# Stepwise changes to a minibinder for molybdopterin oxidoreductase

The target was molybdopterin oxidoreductase from Thermotogota, possibly a single domain of it.

Target sequence: MNRIVCVQCPVGCKIKFELVDGKLTKIEGNKCPRGLDYLKDELADPKRIIPTSVRVIDGEYELVSVKTSKPISKKYIPQLMEILKKIKINAPVKVGDVVLKNFMNTNVDIIATRSVSKRDVPK

Starting binder: NREIIFALNFPEEMRNLVMAMVEAESEEELMRELMRTVRRIRRLIASGRFSRRRVEQLLQQLFIQIEDMLGDYLSEEDLEEVRQEMQDFLDNYQ

Modelled complex:
Amino acid sequence: MNRIVCVQCPVGCKIKFELVDGKLTKIEGNKCPRGLDYLKDELADPKRIIPTSVRVIDGEYELVSVKTSKPISKKYIPQLMEILKKIKINAPVKVGDVVLKNFMNTNVDIIATRSVSKRDVPK
Amino acid sequence: NREIIFALNFPEEMRNLVMAMVEAESEEELMRELMRTVRRIRRLIASGRFSRRRVEQLLQQLFIQIEDMLGDYLSEEDLEEVRQEMQDFLDNYQ
């Protein structure tokens, strides 16, 4: 059973649908044409939580695990990777630290999912 | 230390793994792409003539990143296979 909640207005229509051979069928629950358009856009643009890594300066590890705070469209992955490869954050890093705020005006942050302690001074 | 990670083309390899995670249609396909990435990184380590201690630290960090990124998509058996591949490389490293 496939369901989605339309966020185009405060009503929050619960839309049920079926996919047959990748085609959208049996759409129920939308109360206006915007609900159908919303459903089509969501199905054409799958979103994922994206886990990856960011460089750490003076950390016990050179990288820290991070993830997107919400699912994002996979079409953003090339831009996300280009931005993140340029970022260097200082240890210590704590779980939940915001590494990048509001990625490309998506209202999605990049947050640390592991802690990284500051390393001792090299000999 | 961080220079060794970026000398190994790690940002591009990480991008490849993210794309594989999103696009793979099966655990087997994801595992194949992961092992290709692991083997590319191993070849770069071998060519760089790093100390055994440095290689051990790098492989430990690499496994942590793989587990954190892909652990929800791979069985414990597959993760153990990756870990064993890295350990075998380390055991044979000068």

Every structure and every effect on binding described here was computed, and none was measured.

## Step 1: positions 6 and 69

The binder was changed from F to A at position 6 and from M to Y at position 69. F6, in helix 1, had rested against target R55, and M69, in helix 3, against target P51.

The variant was predicted to bind far worse and was discarded. The model could not place it reliably. Removing one ring or crowding in another may have spoiled the fit.

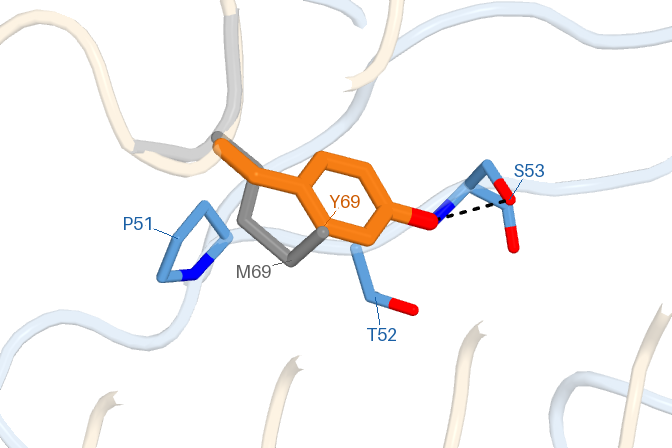
M to Y at position 69 near target P51, T52 and S53, with the old side chain gray, the new one orange and target residues blue. The close-ups each come from a single predicted structure, whose polar contacts are dashed; the text counts only contacts that most of the models share.

## Step 2: positions 10, 19 and 54

The changes were F to E at position 10, M to F at 19 and R to P at 54. F10 had touched target L63, M19 had touched target I77, and R54 had formed a salt bridge with target E62.

The modelled interface deteriorated sharply, so the parent sequence stayed. E10 still met L63 and F19 reached both I77 and P78, but the salt bridge vanished. Proline may also have distorted helix 3.

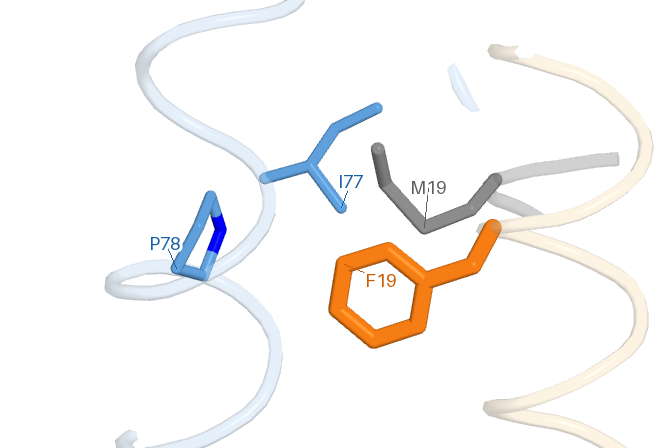
M to F at position 19, with target I77 and P78.

## Step 3: positions 5, 15 and 68

This step changed I to L at position 5, R to A at 15 and D to E at 68. On the target, I5 had contacted E62 and L63, and R15 had contacted M81. D68 had hydrogen-bonded to S65 and paired with R114.

The result was expected to be a weaker binder and was dropped. L5 and A15 kept their partners. E68 retained the salt bridge but lost the hydrogen bond, and binder I64 left R114, so the longer acid may have fitted less well.

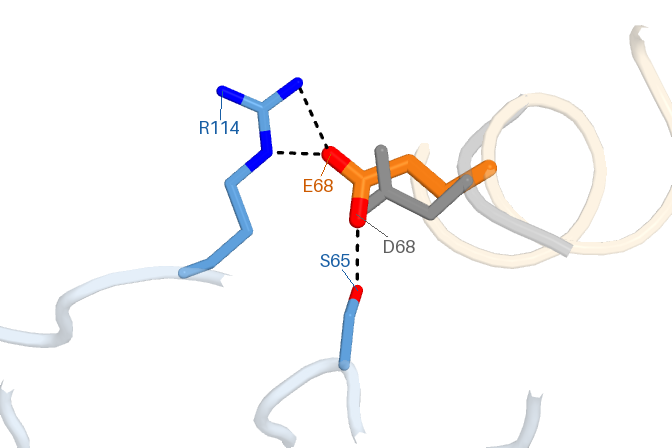
D to E at position 68, with target S65 and R114.

## Step 4: positions 4, 14 and 68

The binder went from I to H at position 4, M to S at 14 and D to L at 68. I4 had no lasting target contact, M14 had grazed target T52 and S53, and D68 had engaged target S65 and R114.

By the model, this variant was much less likely to bind, and it was rejected. No dependable pose emerged. Leucine can supply neither the hydrogen bond nor the charge of D68, a plausible part of the cost.

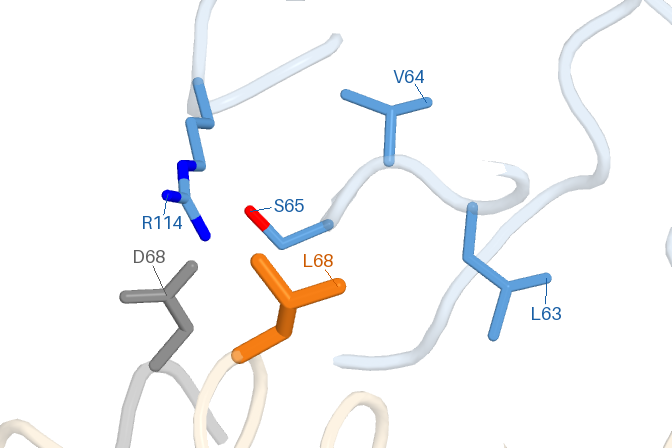
D to L at position 68, with target L63, V64, S65 and R114.

## Step 5: positions 6, 65 and 68

Next came F to Y at position 6, Q to G at 65 and D to W at 68. F6 had lain on target R55. Q65 had touched target L63 and, like D68, hydrogen-bonded to target S65, while D68 also paired with R114.

Predicted binding was far worse, and the parent sequence stood. The binder's placement was uncertain. The changes stripped out polar groups that had served S65, and glycine may have loosened the helix.

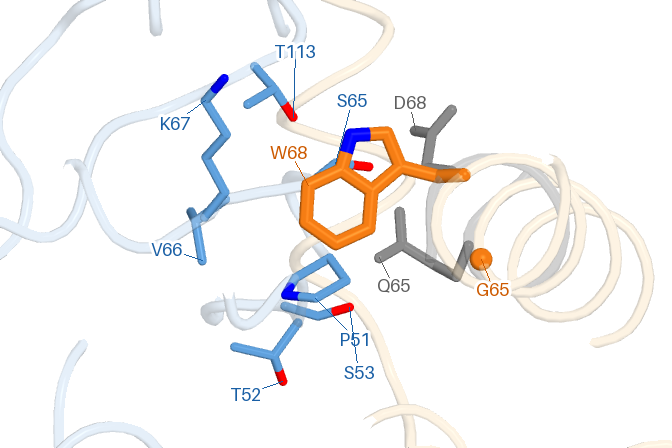
D to W at position 68 and Q to G at 65, laid onto the earlier pose near target S53, S65 and K67.

## Step 6: positions 4 and 65

The changes were I to V at position 4, which had no persistent target partner, and Q to Y at 65, which had contacted target L63 and S65.

The modelled interface deteriorated, and neither change was kept. V4 remained unengaged. Y65 hydrogen-bonded to the L63 backbone in place of S65, and binder Q61 stopped packing against target E62. The ring may have been too bulky here.

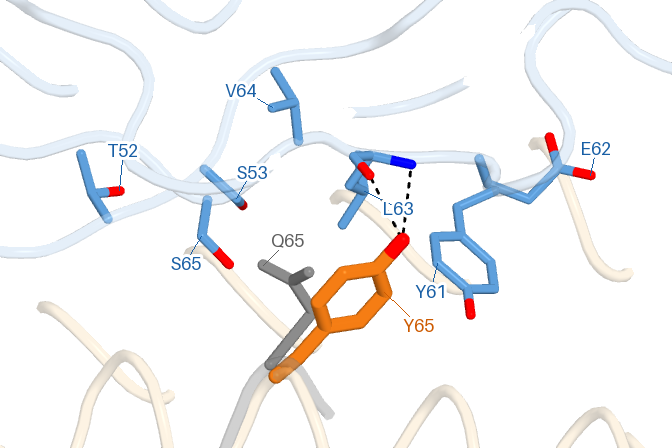
Q to Y at position 65, with target S53, E62, L63 and S65.

## Step 7: positions 10, 61 and 64

This step changed F to L at position 10, Q to E at 61 and I to E at 64. F10 had met target L63. Q61 had lain against target Y61 and E62 and hydrogen-bonded to the backbone of E62 and L63. I64 had contacted target Y61 and R114.

The variant was expected to be a much weaker binder and was set aside. L10 kept its contact, but E61 lost the bond to L63, E64 only brushed its partners, and binder R54 lost its salt bridge. Added negative charge near target E62 was probably unfavorable.

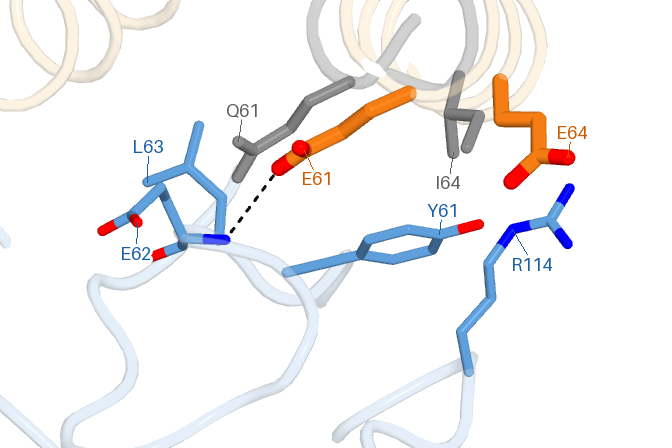
Q to E at position 61 and I to E at 64, with target Y61, E62, L63 and R114.

## Step 8: positions 2, 15 and 61

The binder was changed from R to K at position 2, R to Q at 15 and Q to N at 61. R2 had no regular target contact, R15 had touched target M81, and Q61 had bonded to the backbone of target E62 and L63.

It was predicted to bind far worse and was not retained. With no trustworthy pose, the contacts offered no explanation.

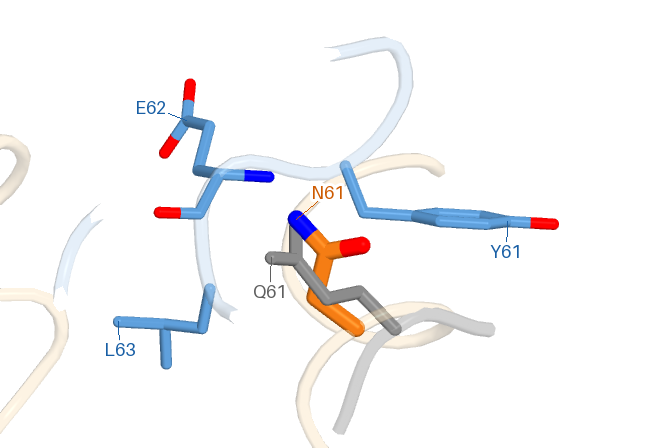
Q to N at position 61, with target Y61, E62 and L63.

## Step 9: positions 11, 44 and 57

The changes were P to I at position 11, L to I at 44 in helix 2, and Q to R at 57. Only P11 had reached the target, faintly, at K85.

Predicted binding was about the same, and the parent sequence remained. I11 contacted target R55, L63 and K85, R57 hydrogen-bonded to the target E60 backbone, and I44 made no lasting contact. The added contacts brought no clear net benefit.

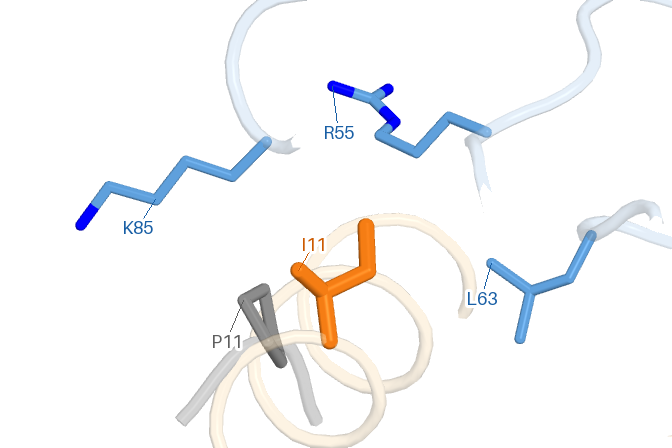
P to I at position 11, with target R55, L63 and K85.

## Step 10: positions 10, 21 and 65

Here the binder went from F to K at position 10, M to Q at 21 and Q to L at 65. F10 and Q65 had touched target L63, Q65 had also bonded to target S65, and M21 had covered target P51.

The model rated the variant less likely to bind, so it was dropped. Q21 stayed on P51, but K10 disengaged, and L65 met S53 and S65 without hydrogen bonding. Binder R15 and V18 also left target M81. These losses apparently outweighed new contacts elsewhere.

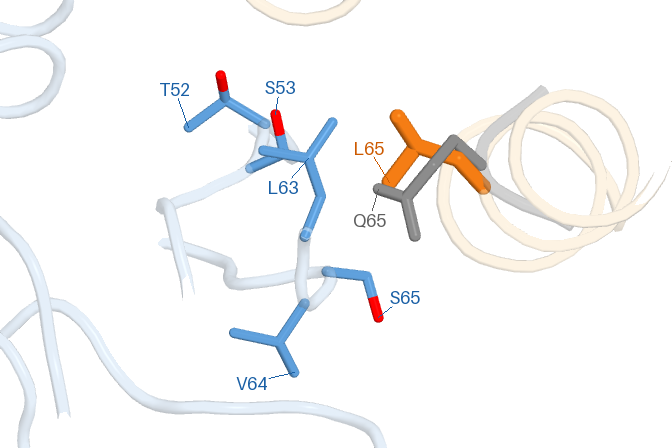
Q to L at position 65, with target S53, L63 and S65.

## Step 11: positions 10 and 54

This step changed F to D at position 10, which had lain against target L63, and R to K at 54, which had paired with target E62.

The modelled interface deteriorated severely, leaving the parent sequence in place. K54 preserved the salt bridge, whereas D10 lost hold of the target. A short acid in place of a ring beside leucine seemed the likelier cause, though it was not tested alone.

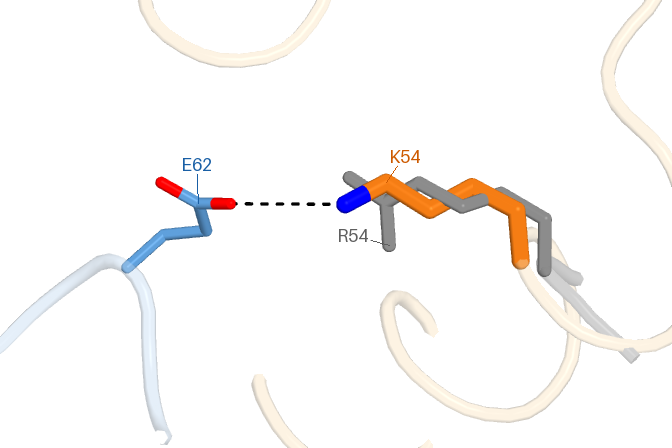
R to K at position 54, with target E62.

## Step 12: positions 6 and 68

The changes were F to I at position 6 and D to E at 68. Their target partners had been R55 for F6, and S65 and R114 for D68.

A much weaker binder was expected, and the variant was discarded. The binder shifted and I6 made no stable contact. E68 kept both hydrogen bond and salt bridge this time, which suggested that losing the F6 ring mattered.

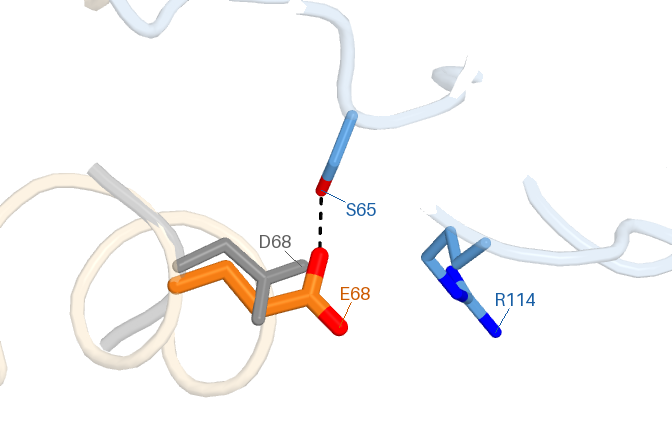
D to E at position 68, beside target S65 and R114.

## Step 13: positions 8 and 61

The binder was changed from L to I at position 8 and from Q to N at 61. L8 had no consistent target contact. Q61 had touched target Y61 and E62 and bonded to the backbone of E62 and L63.

This variant was predicted to bind better and became the parent sequence. I8 stayed unengaged, and N61 kept the backbone bonds and the Y61 contact. Binder F10, M14 and Q57 gained contacts with target E62, S53 and E60, respectively. The shorter amide may have let the helices settle closer, but it had also appeared in step 8, so context evidently mattered.

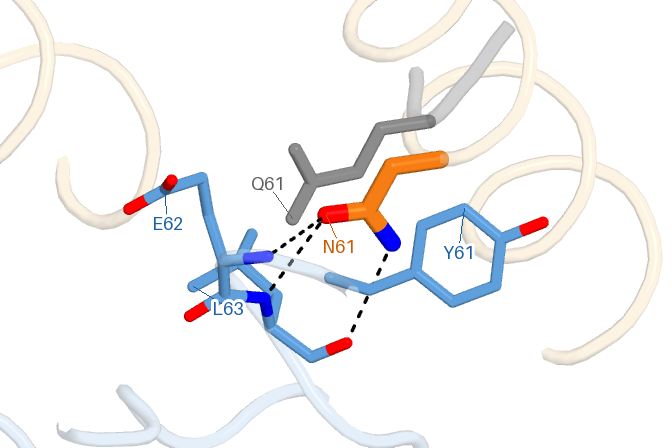
Q to N at position 61, beside target Y61, E62 and L63.

## Step 14: positions 14, 15 and 64

This step changed M to Q at position 14, R to G at 15 and I to L at 64. On the target, M14 had contacted S53 and L63, R15 had contacted M81 and K85, and I64 had contacted Y61 and R114.

By the model, binding became far less likely, and the changes were rejected. The binder moved: Q14 disengaged, the G15 backbone bonded to target R55, L64 kept only Y61, and F10 lost its partners. Reduced packing and a flexible glycine may have unseated helix 1.

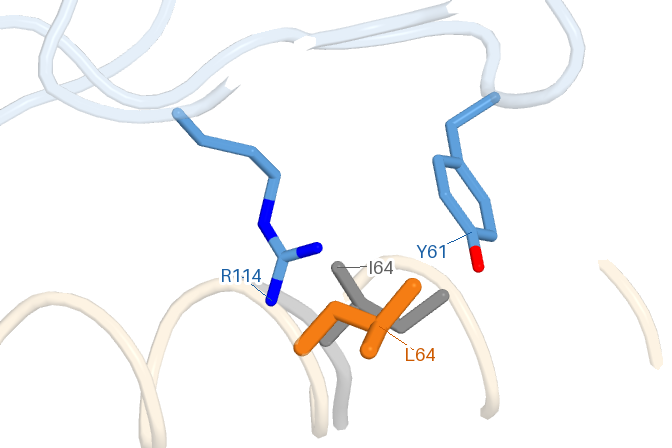
I to L at position 64 near target Y61 and R114, with the old binder laid onto the new pose.

## Step 15: positions 19 and 60

The changes were M to P at position 19, which had touched target I77, and Q to V at 60, which had touched target Y61.

The variant was predicted to bind far worse, so the parent sequence was kept. Neither new residue held a contact, and the pose shifted, taking binder F10 off target E62 and L63. Proline lacks the backbone NH that a helix needs and probably disturbed helix 1.

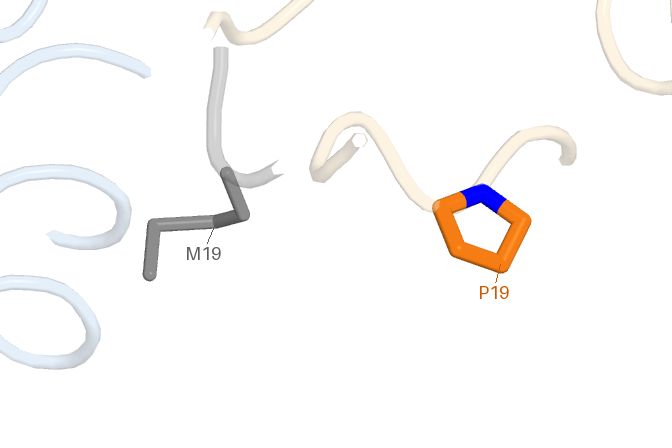
M to P at position 19, with the old binder laid onto the new pose and no target residue near enough to draw.

## Step 16: positions 7 and 22

The binder went from A to S at position 7 and from V to A at 22. A7 had skimmed target R55, and V22 had nestled against target K74 and I77.

The modelled interface deteriorated greatly, and both changes were dropped. S7 made no lasting contact, A22 hardly reached its partners, and binder F10, P11 and M14 lost contacts too. Alanine may have been too small to anchor this end of helix 1.

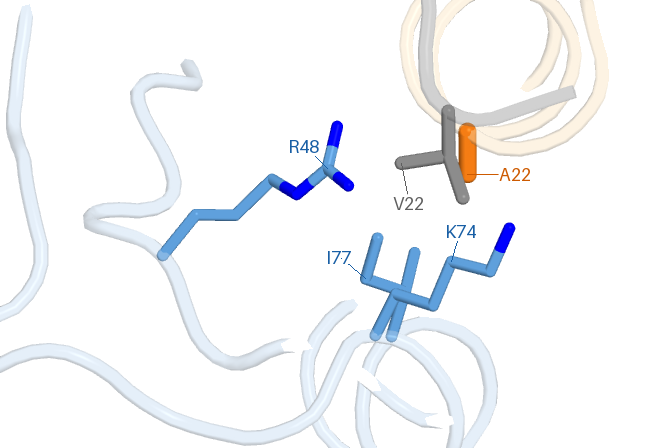
V to A at position 22, with target R48, K74 and I77.

## Step 17: positions 4, 11 and 15

The changes were I to E at position 4, P to Q at 11 and R to Q at 15. I4 had no firm target contact, P11 had touched target L63, and R15 had lain against target M81 and K85.

The variant was expected to be a stronger binder and became the parent sequence. Q11 hydrogen-bonded to target R55 and the backbone of S53 and L84, and Q15 to the M81 backbone. E4 only grazed target R55 and K88. The new bonds and reduced positive charge beside K85 plausibly helped, though no change was isolated.

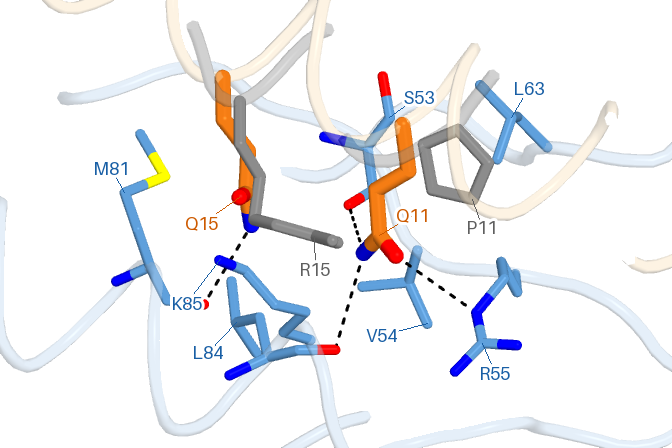
P to Q at position 11 and R to Q at 15, with target S53, R55, L63, M81, L84 and K85.

## The final design and what the target wants

The best design came from step 17 and was predicted to bind far better than the start. It carried E4, I8, Q11, Q15 and N61.

Final binder: NREEIFAINFQEEMQNLVMAMVEAESEEELMRELMRTVRRIRRLIASGRFSRRRVEQLLQNLFIQIEDMLGDYLSEEDLEEVRQEMQDFLDNYQ

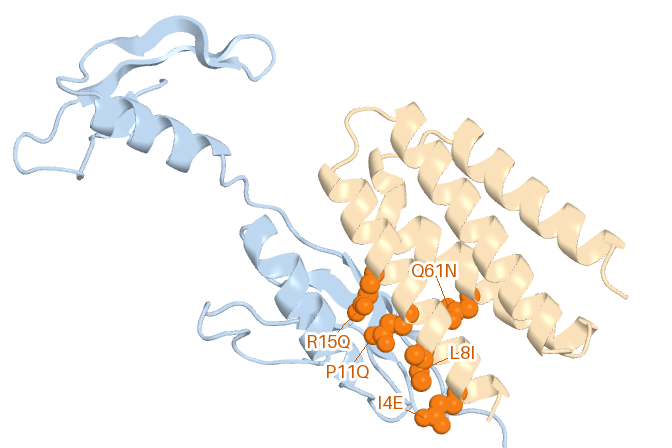
The final complex, with the target pale blue, the binder pale orange and side chains that differ from the start as orange spheres.

The predictions favored a helix 1 that combined nonpolar packing with neutral amides. Binder F10 lay on target E62 and L63, V18 on M81, M21 on P51 and V22 on I77. Binder Q11 and Q15 bonded to exposed target backbone, and E23 paired with target K74.

In helix 3, they favored a positive residue at 54 for target E62, a neutral amide at 61 beside target Y61, and isoleucine at 64 against Y61 and R114. They also favored glutamine at 65 for target S53 and S65, aspartate at 68 for S65 and R114, and methionine at 69 on P51.

They disfavored new prolines or glycines in these helices, charge at binder position 10, acids at 61 and 64, and a smaller residue at 22. Every variant that replaced F6, Q65 or D68 was also predicted to bind worse. Because changes always came in groups, these preferences remained inferences.